# Designing an antibody Fv against a KTSC domain-containing protein

The target was a KTSC domain-containing protein from Methanomicrobiales.

Target sequence: MSQQRTGSTGIRSIGYDPTTKALLVICESGDAYRYAGITKEVYENLIAAPSRDRFVRESIQGRYPREKYPCMAVGEDV

Starting Fv, numbered sequentially along each chain: VH: QITLKESGPTLVKPTQTLTLTCTFSGFSLSTFGLGVSWIRQPPGKALEWLASIYSDDHKLYNPSLKSRLTVTKDTSKNQVVLTMTNMDPVDTATYYCARDEGGNFDYWGQGTLVTVSS VL: DIQMTQSPSSLSTSVGDRVTITCRASQDIYDNLAWYQQKPGKAPKLLIYDATSLQSGVASRFSGSGSGTDFTFTISSLQPEDVATYFCQQSDNIFRTFGQGTKLEIK

Predicted complex (target, then binder):
Amino acid sequence: MSQQRTGSTGIRSIGYDPTTKALLVICESGDAYRYAGITKEVYENLIAAPSRDRFVRESIQGRYPREKYPCMAVGEDV
Amino acid sequence: QITLKESGPTLVKPTQTLTLTCTFSGFSLSTFGLGVSWIRQPPGKALEWLASIYSDDHKLYNPSLKSRLTVTKDTSKNQVVLTMTNMDPVDTATYYCARDEGGNFDYWGQGTLVTVSS
Amino acid sequence: DIQMTQSPSSLSTSVGDRVTITCRASQDIYDNLAWYQQKPGKAPKLLIYDATSLQSGVASRFSGSGSGTDFTFTISSLQPEDVATYFCQQSDNIFRTFGQGTKLEIK
């Protein structure tokens, strides 16, 4: 799956904190989601994946507790 | 060709522990992201999800049944095992295993009817 | 816990008719919704995933729409082989919940 910005289909950027095991996913919509309990192994597989969007949808979404953050304002990165 | 098949006892007495094995072929849990889930259906009633296990050994359980459920896998044998303790007549159902891809159950076993009665 | 409510509970209609079944989630599940067909004595079969995507090998007369809390499953032209019970299922967050099912019969 050839990809412009990986977030053009849904994800703008991704952040990971190995201390808290928290994954932050920022969507093109400006919505942000925090996933808990993401091990470093899972994060490394995500970064190495051909499509981060597909990996999140298939291997993260629905498997880890998710918290939605308030919108980061339209057009704002991270 | 992807197939799954449930095996185990078909008659269980109240208070006993049920152990079911899902044996599958055509895919492997060595492939990151894939999983196997257990779903049951009492006769004439709705489907109820029980548990899921994924290639990285991550596990999910139905919260109303979590204290009674254990799911494990043996990747080299293409098997997933469900254990459910303290069986009761209300647990009489057809038990299915299914491949889990992205939270969707895209291939199912034929199911096995487990009857719980004295 | 996310509850899924289907309607109607049963439906009887004629071959060639358009069939519509709805499913409502008790909270926003985005597009994390699947539809299944189950014939008597058989395991369920996945028809629609991600609310609108047709599973490989599934006839094009089946479709899904909606997002958020309200979802619709449609059979554009009912065929005799479509007699079955249909279920929706959500996979948002870490739990899985099925609707109670809709029994579809031919009049």

All structures and binding effects described here are a computer model's best guesses, and none was measured.

## Design 1

The heavy-chain mutations were L to V at position 34 in CDR-H1 and D to E at position 100 in CDR-H3. L34 had no consistent target contact, and D100 only grazed target R63.

The pair was predicted to stabilize the complex, and this design became the parent sequence. Both positions kept the same minimal involvement, so the contacts did not explain the gain.

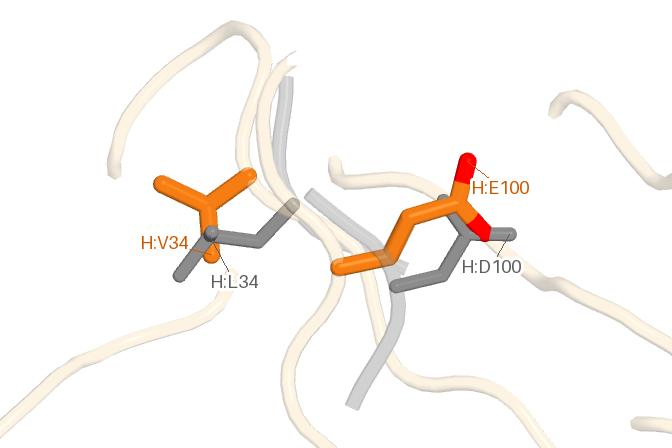
Heavy-chain D to E at position 100 and L to V at position 34, with old side chains gray and new ones orange; target residues, blue in other close-ups, are too distant to appear. Only one of the repeated predictions is pictured each time, with dashes for its possible hydrogen bonds; the discussion ignores those that don't recur across predictions.

## Design 2

The light-chain mutations were Y to F at position 30 in CDR-L1 and D to I at position 92 in CDR-L3. Y30 had rested against target R66, while D92 formed a salt bridge with that arginine and a hydrogen bond with target Q61.

This was a poorer predicted binder and was dropped. F30 lay against target R5 and G7 instead. I92 still held Q61 through a backbone hydrogen bond, but offered no charge to R66. Losing that arginine probably outweighed a new hydrogen bond between light-chain N32 and target R57.

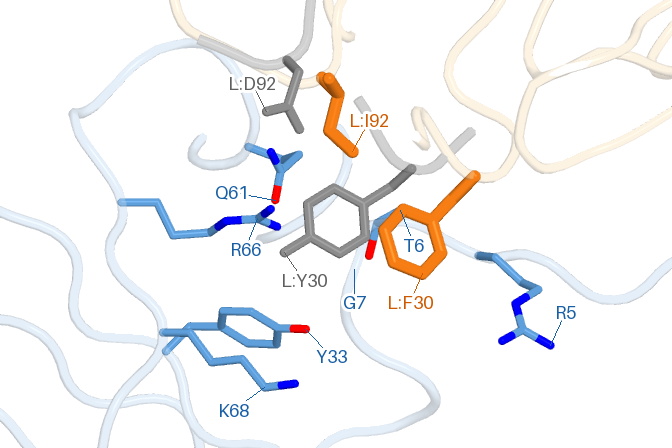
Light-chain Y to F at position 30 and D to I at position 92, with target R5, G7, Q61 and R66.

## Design 3

This design combined light-chain Y to A at framework position 49 with S to I at position 91 and D to L at position 92, both in CDR-L3. Y49 had no regular target contact, S91 brushed target G62, and D92 held target Q61 and R66.

The model rated it less likely to bind, so the parent sequence stayed. L92 touched the same partners without polar bonds, and heavy-chain D56 lost its hydrogen bond to target Y64. Gains elsewhere, including a salt bridge from heavy-chain E100 to target R63, apparently could not compensate.

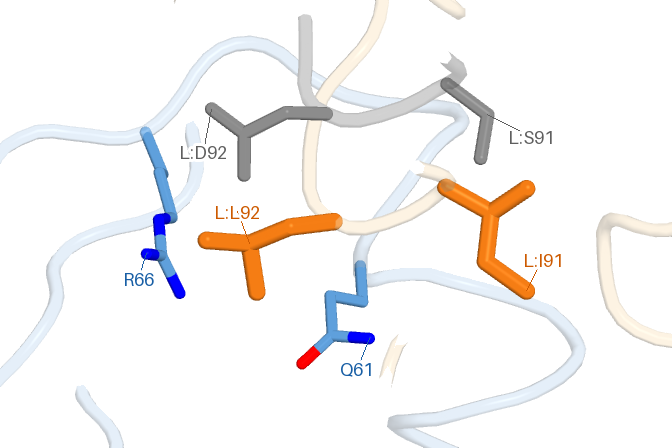
Light-chain D to L at position 92 and S to I at position 91, with target Q61 and R66.

## Design 4

Light-chain CDR-L1 received Y to I at position 30 and D to Q at position 31. Y30 had leaned on target R66, while D31 touched target R5 and formed a salt bridge with target R57.

The mutations were predicted to destabilize the complex and were discarded. I30 only skimmed target Y33 and R66, and Q31 just reached target Q3. Heavy-chain F32 also slipped off target V42 and N45. Neutral glutamine cannot form a salt bridge, which may account for part of the loss.

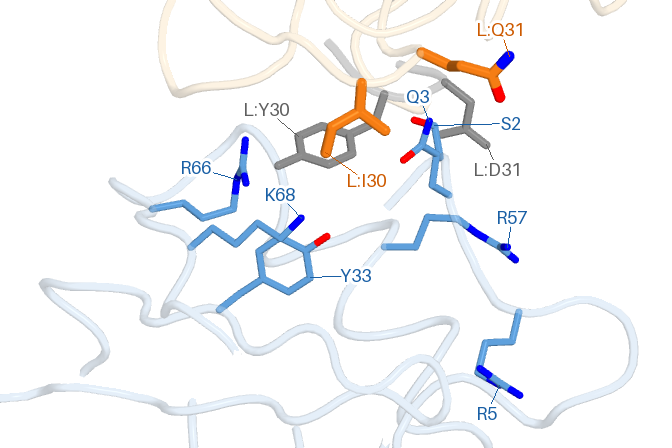
Light-chain Y to I at position 30 and D to Q at position 31, with target Q3, R5, Y33, R57 and R66.

## Design 5

Heavy-chain F to V at position 32 in CDR-H1 came with light-chain D to Y at position 92. F32 had nestled against target V42, N45 and F55, and D92 was bonded to target Q61 and R66.

The result, a poorer predicted binder, was set aside. V32 reached only F55, and Y92 lay against R66 without a salt bridge. Either the reduced hydrophobic coverage or the missing charge could have been responsible.

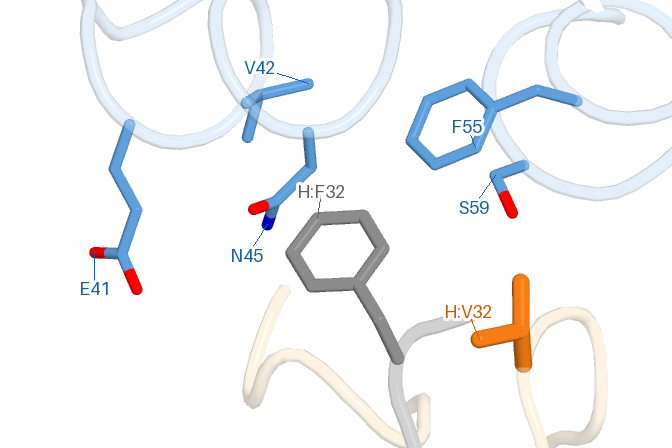
Heavy-chain F to V at position 32, with target V42, N45 and F55.

## Design 6

The mutations were heavy-chain G to Y at position 33 in CDR-H1 and light-chain R to Q at position 96 in CDR-L3. The G33 backbone had hydrogen-bonded to target R63, and R96 to the backbone of target G62.

By the model, this design was far less likely to bind, and it was dropped. It could not be placed reliably on the target. Tyrosine may have crowded R63, or the shorter glutamine may have failed to reach G62.

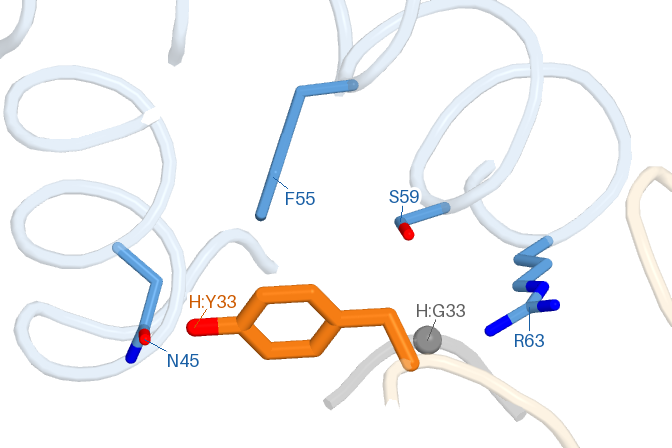
Heavy-chain G to Y at position 33, overlaid on the parent pose, with target N45, F55, S59 and R63.

## Design 7

Heavy-chain H to S at position 58 in CDR-H2 joined light-chain D to K at position 31 and I to S at position 94. H58 had touched target R63 and Y64, hydrogen-bonding to the R63 backbone. D31 paired with target R57, and I94 in CDR-L3 covered target R63, Y64 and P65.

This was a much poorer predicted binder, leaving the parent sequence in place. No dependable binding mode emerged. The small serines plausibly gave up surface contact, while lysine could have repelled R57.

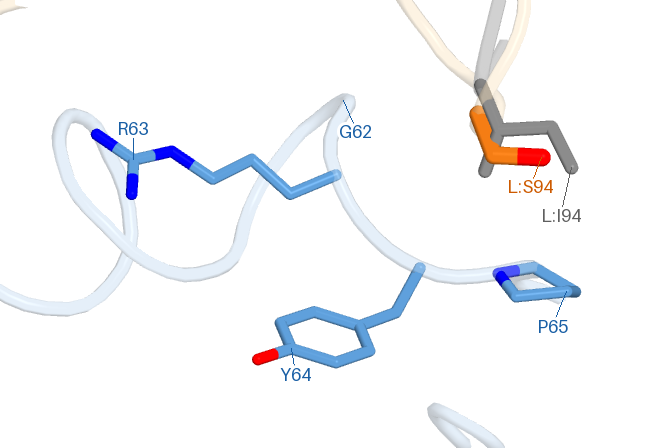
Light-chain I to S at position 94, with target G62, R63, Y64 and P65.

## Design 8

Light-chain CDR-L3 received N to D at position 93 and I to T at position 94. N93 had lightly touched target G62, and I94 sat against target R63, Y64 and P65.

The design was a better predicted binder and became the parent sequence. Both residues kept those contacts, although heavy-chain D56 lost its hydrogen bond to target Y64 and light-chain Y30 loosened from target R66. Threonine is branched like isoleucine and may have preserved the fit, while aspartate may have suited the arginine-rich surface. Neither was tested alone.

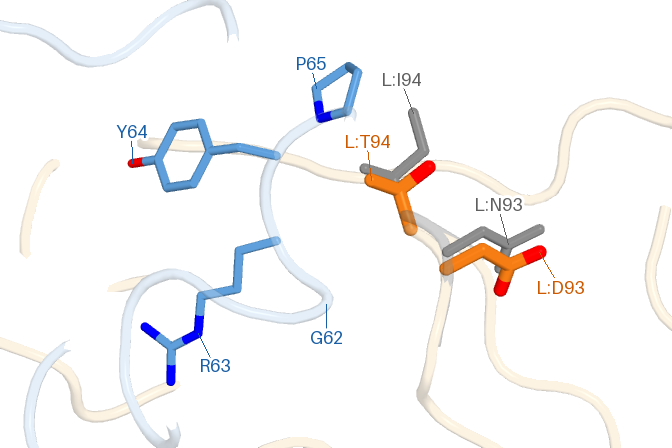
Light-chain I to T at position 94 and N to D at position 93, with target G62, R63, Y64 and P65.

## Design 9

Heavy-chain E to D at position 101 in CDR-H3 was paired with light-chain D to G at position 93. E101 had sat near the similarly charged target E58, and D93 grazed target G62.

The pair was predicted to destabilize the complex severely and was not kept. With no trustworthy pose, the cause was uncertain, but glycine might have made CDR-L3 too flexible to position its contacting residues.

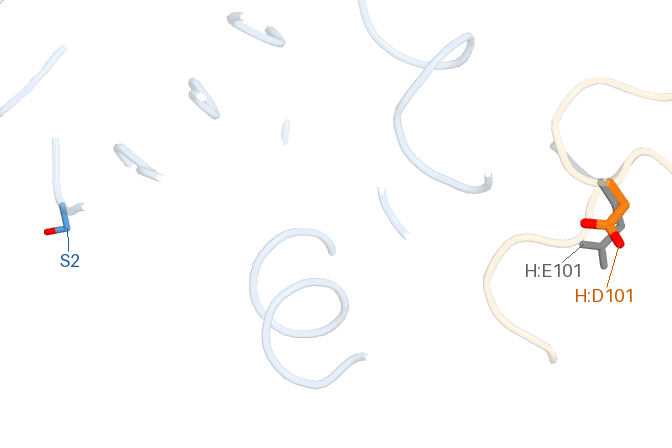
Heavy-chain E to D at position 101, with target S2.

## Design 10

Heavy-chain L to A at position 60 and E to K at position 101 accompanied light-chain D to K at position 31. L60 in CDR-H2 had pressed against target R63, E101 lay near target E58, and D31 paired with target R57.

Binding became far less likely by the model, and the design was discarded. Its placement was unresolved. Any attraction between K101 and E58 may have been overwhelmed by lost packing at R63 and repulsion at R57.

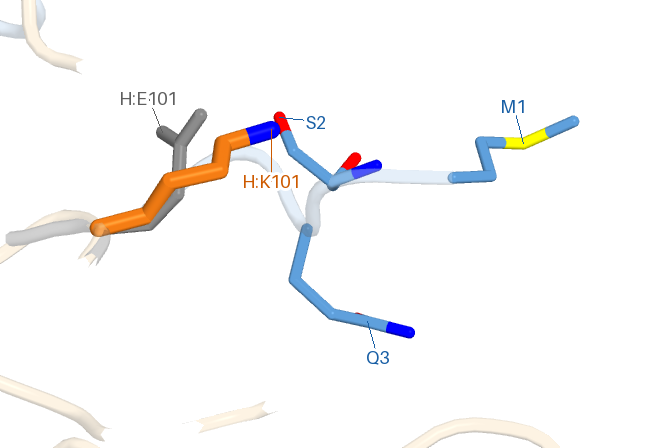
Heavy-chain E to K at position 101, overlaid on the parent pose, with target M1, S2 and Q3.

## Design 11

The mutations were heavy-chain E to I at position 101 and G to D at position 102, plus light-chain D to F at position 93. E101 had neighbored target E58, G102 skimmed target E58 and R63, and D93 brushed target G62.

This much poorer predicted binder was rejected. D102 gained a salt bridge to target R57 but sat against the negative E58. The pose shifted, and heavy-chain F32 left target E41, V42 and N45. The new salt bridge seemingly came at the expense of the overall fit.

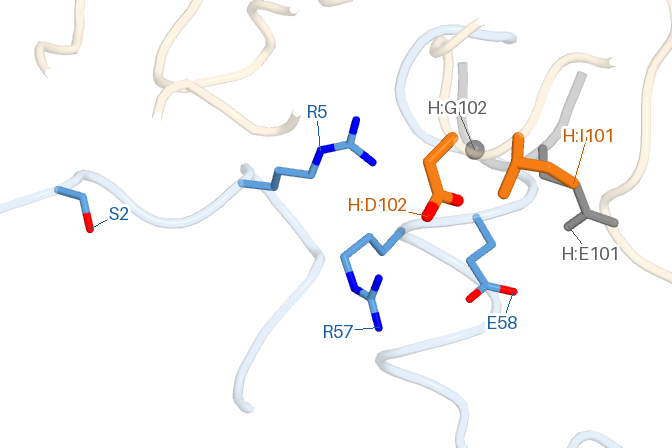
Heavy-chain G to D at position 102 and E to I at position 101, with target S2, R5, R57 and E58.

## Design 12

Heavy-chain CDR-H3 received E to D at position 100 and G to L at position 102. Both old residues had made glancing contact with target R63, and G102 also with target E58.

The model predicted strong destabilization of the complex, so the parent sequence stood. No convincing pose remained. Because the starting design had docked with D100, leucine's bulk was the likelier cause, though the reversion may have contributed.

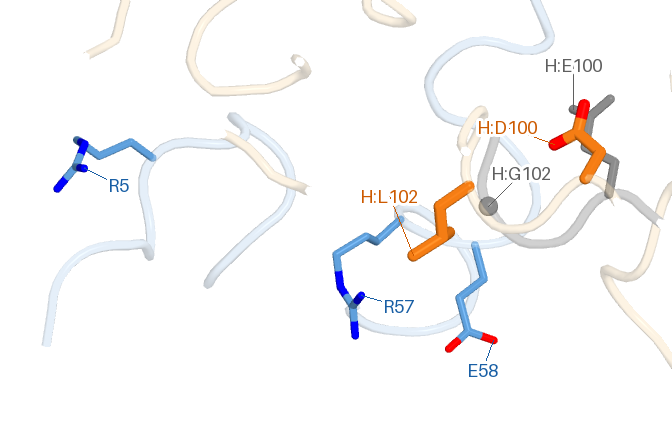
Heavy-chain G to L at position 102 and E to D at position 100, with target R5, R57 and E58.

## Design 13

Heavy-chain Y to K at position 54 and N to I at position 104 came with light-chain R to S at position 96. Y54 in CDR-H2 had lain against target R63, N104 in CDR-H3 had no persistent contact, and R96 bonded to the target G62 backbone.

The design was far less likely to bind, by the model, and was dropped. Its orientation was uncertain. An aromatic ring can stack with arginine whereas lysine would tend to repel it, and serine was probably too short to reach G62.

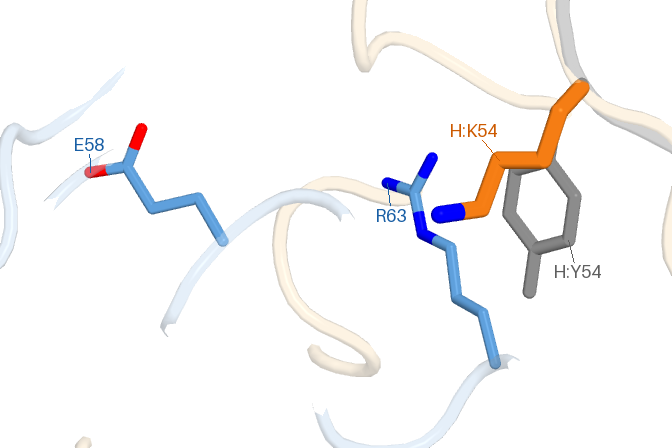
Heavy-chain Y to K at position 54, overlaid on the parent pose, with target E58 and R63.

## Design 14

Heavy-chain L to F at position 60 joined light-chain Y to T at position 49 and Q to L at position 55 in CDR-L2. Only L60 had a consistent target partner, R63.

The combination was a far poorer predicted binder and was not retained. The model found no reliable arrangement. Phenylalanine may have fitted badly beside R63, or the light-chain mutations may have disturbed support for the loops.

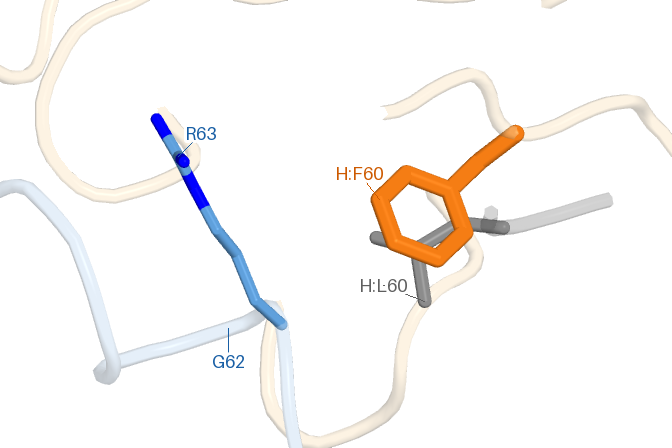
Heavy-chain L to F at position 60, with target G62 and R63.

## Design 15

The heavy-chain mutations were Y to I at position 54 and G to Q at position 102. Y54 had flanked target R63, and G102 just reached target E58 and R63.

They were predicted to destabilize the complex greatly and were discarded. I54 still touched R63, and Q102 added hydrogen bonds to target R5 and E58. However, light-chain D31 lost its salt bridge to target R57, and heavy-chain F32 left target E41 and V42. As in design 11, making room at position 102 may have displaced more useful contacts.

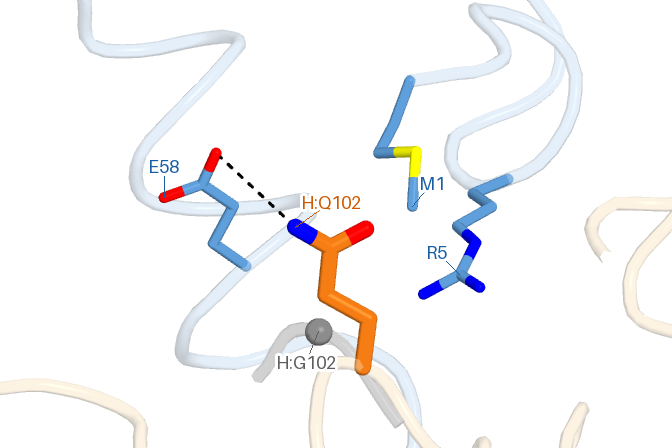
Heavy-chain G to Q at position 102, with target M1, R5 and E58.

## Design 16

Heavy-chain E to M at position 101 was combined with light-chain S to D at position 56 in CDR-L2. E101 had been close to target E58, while S56 had no lasting target contact.

The model judged binding much less likely, and the parent sequence remained. Neither new residue engaged the target consistently. An apparent repulsion had disappeared, so the contacts did not explain the loss.

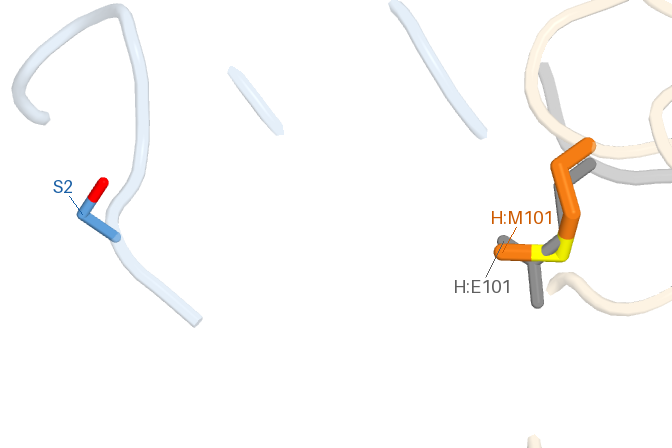
Heavy-chain E to M at position 101, with target S2.

## Design 17

The heavy-chain mutations were G to A at position 33, V to L at position 34 and E to D at position 101. The G33 backbone had bonded to target R63, V34 had no regular contact, and E101 lay near target E58.

This was a better predicted binder and became the parent sequence. A33 kept its bond, the restored L34 grazed R63, and heavy-chain F32 gained a backbone hydrogen bond to that arginine. D101 stayed near E58. A subtly reshaped CDR-H1 may have helped, though no mutation was isolated. The tolerance of D101 here also pointed toward light-chain G93 as the trouble in design 9.

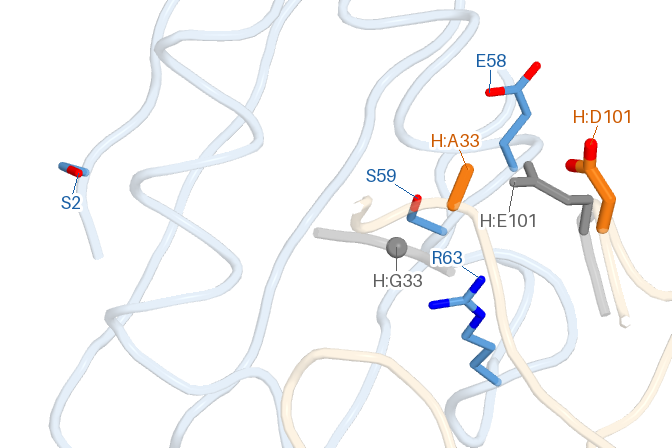
Heavy-chain G to A at position 33 and E to D at position 101, with target S2, E58, S59 and R63.

## Design 18

Heavy-chain F to L at position 32 and D to N at position 56 accompanied light-chain Y to R at position 30. F32 had covered target V42, N45 and F55 and bonded to R63. D56 skimmed target E41, V42 and Y64, and Y30 brushed target Y33, R66 and K68.

The mutations were predicted to destabilize the complex sharply and were dropped. No credible pose emerged. Leucine may have been a poor substitute for the ring, and arginine may have repelled R66 and K68.

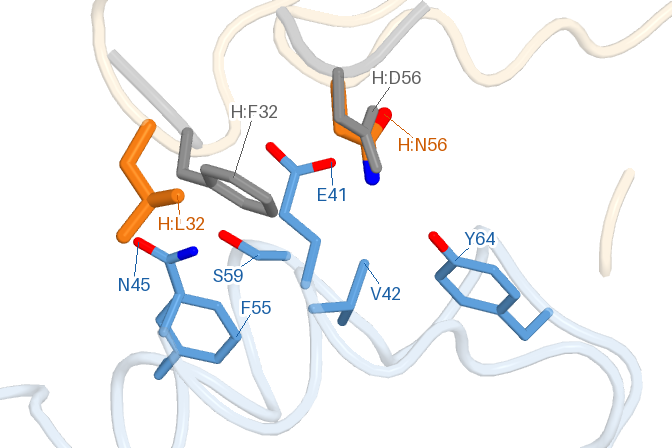
Heavy-chain F to L at position 32 and D to N at position 56, overlaid on the parent pose, with target E41, V42, N45, F55 and Y64.

## What this target wants from a binder

Design 17 was the best overall, a far better predicted binder than the start, with a confidently modelled interface. It differed from the start by heavy-chain A33, E100 and D101 and light-chain D93 and T94.

Final sequence: VH: QITLKESGPTLVKPTQTLTLTCTFSGFSLSTFALGVSWIRQPPGKALEWLASIYSDDHKLYNPSLKSRLTVTKDTSKNQVVLTMTNMDPVDTATYYCAREDGGNFDYWGQGTLVTVSS VL: DIQMTQSPSSLSTSVGDRVTITCRASQDIYDNLAWYQQKPGKAPKLLIYDATSLQSGVASRFSGSGSGTDFTFTISSLQPEDVATYFCQQSDDTFRTFGQGTKLEIK

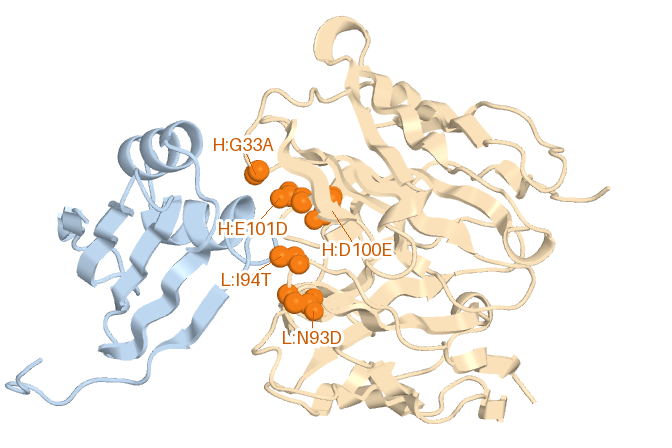
The final complex, with the target pale blue, the binder pale orange and side chains that differ from the start as orange spheres.

The predictions favored enclosing the target loop around R63. That meant backbone hydrogen bonds from heavy-chain F32 and a small residue at position 33, with heavy-chain Y54, H58 and L60 supplying rings and aliphatic surface. Branched light-chain T94 covered target R63 through P65, and the long light-chain R96 reached the target G62 backbone.

Around that core, they favored aromatic heavy-chain F32 against target V42, N45 and F55, and acidic light-chain residues facing arginines: D31 and D50 for target R57, and D92 for target R66. Every improvement also kept an acid at heavy-chain position 101, despite nearby target E58.

The model disfavored designs that removed those acids, added positive charge to CDR-L1, shrank heavy-chain F32, put a bulky residue at heavy-chain position 33 or replaced heavy-chain G102. Those mutations always came with others, so individual blame is tentative, but the predicted gains all came from conservative changes that preserved the core contacts.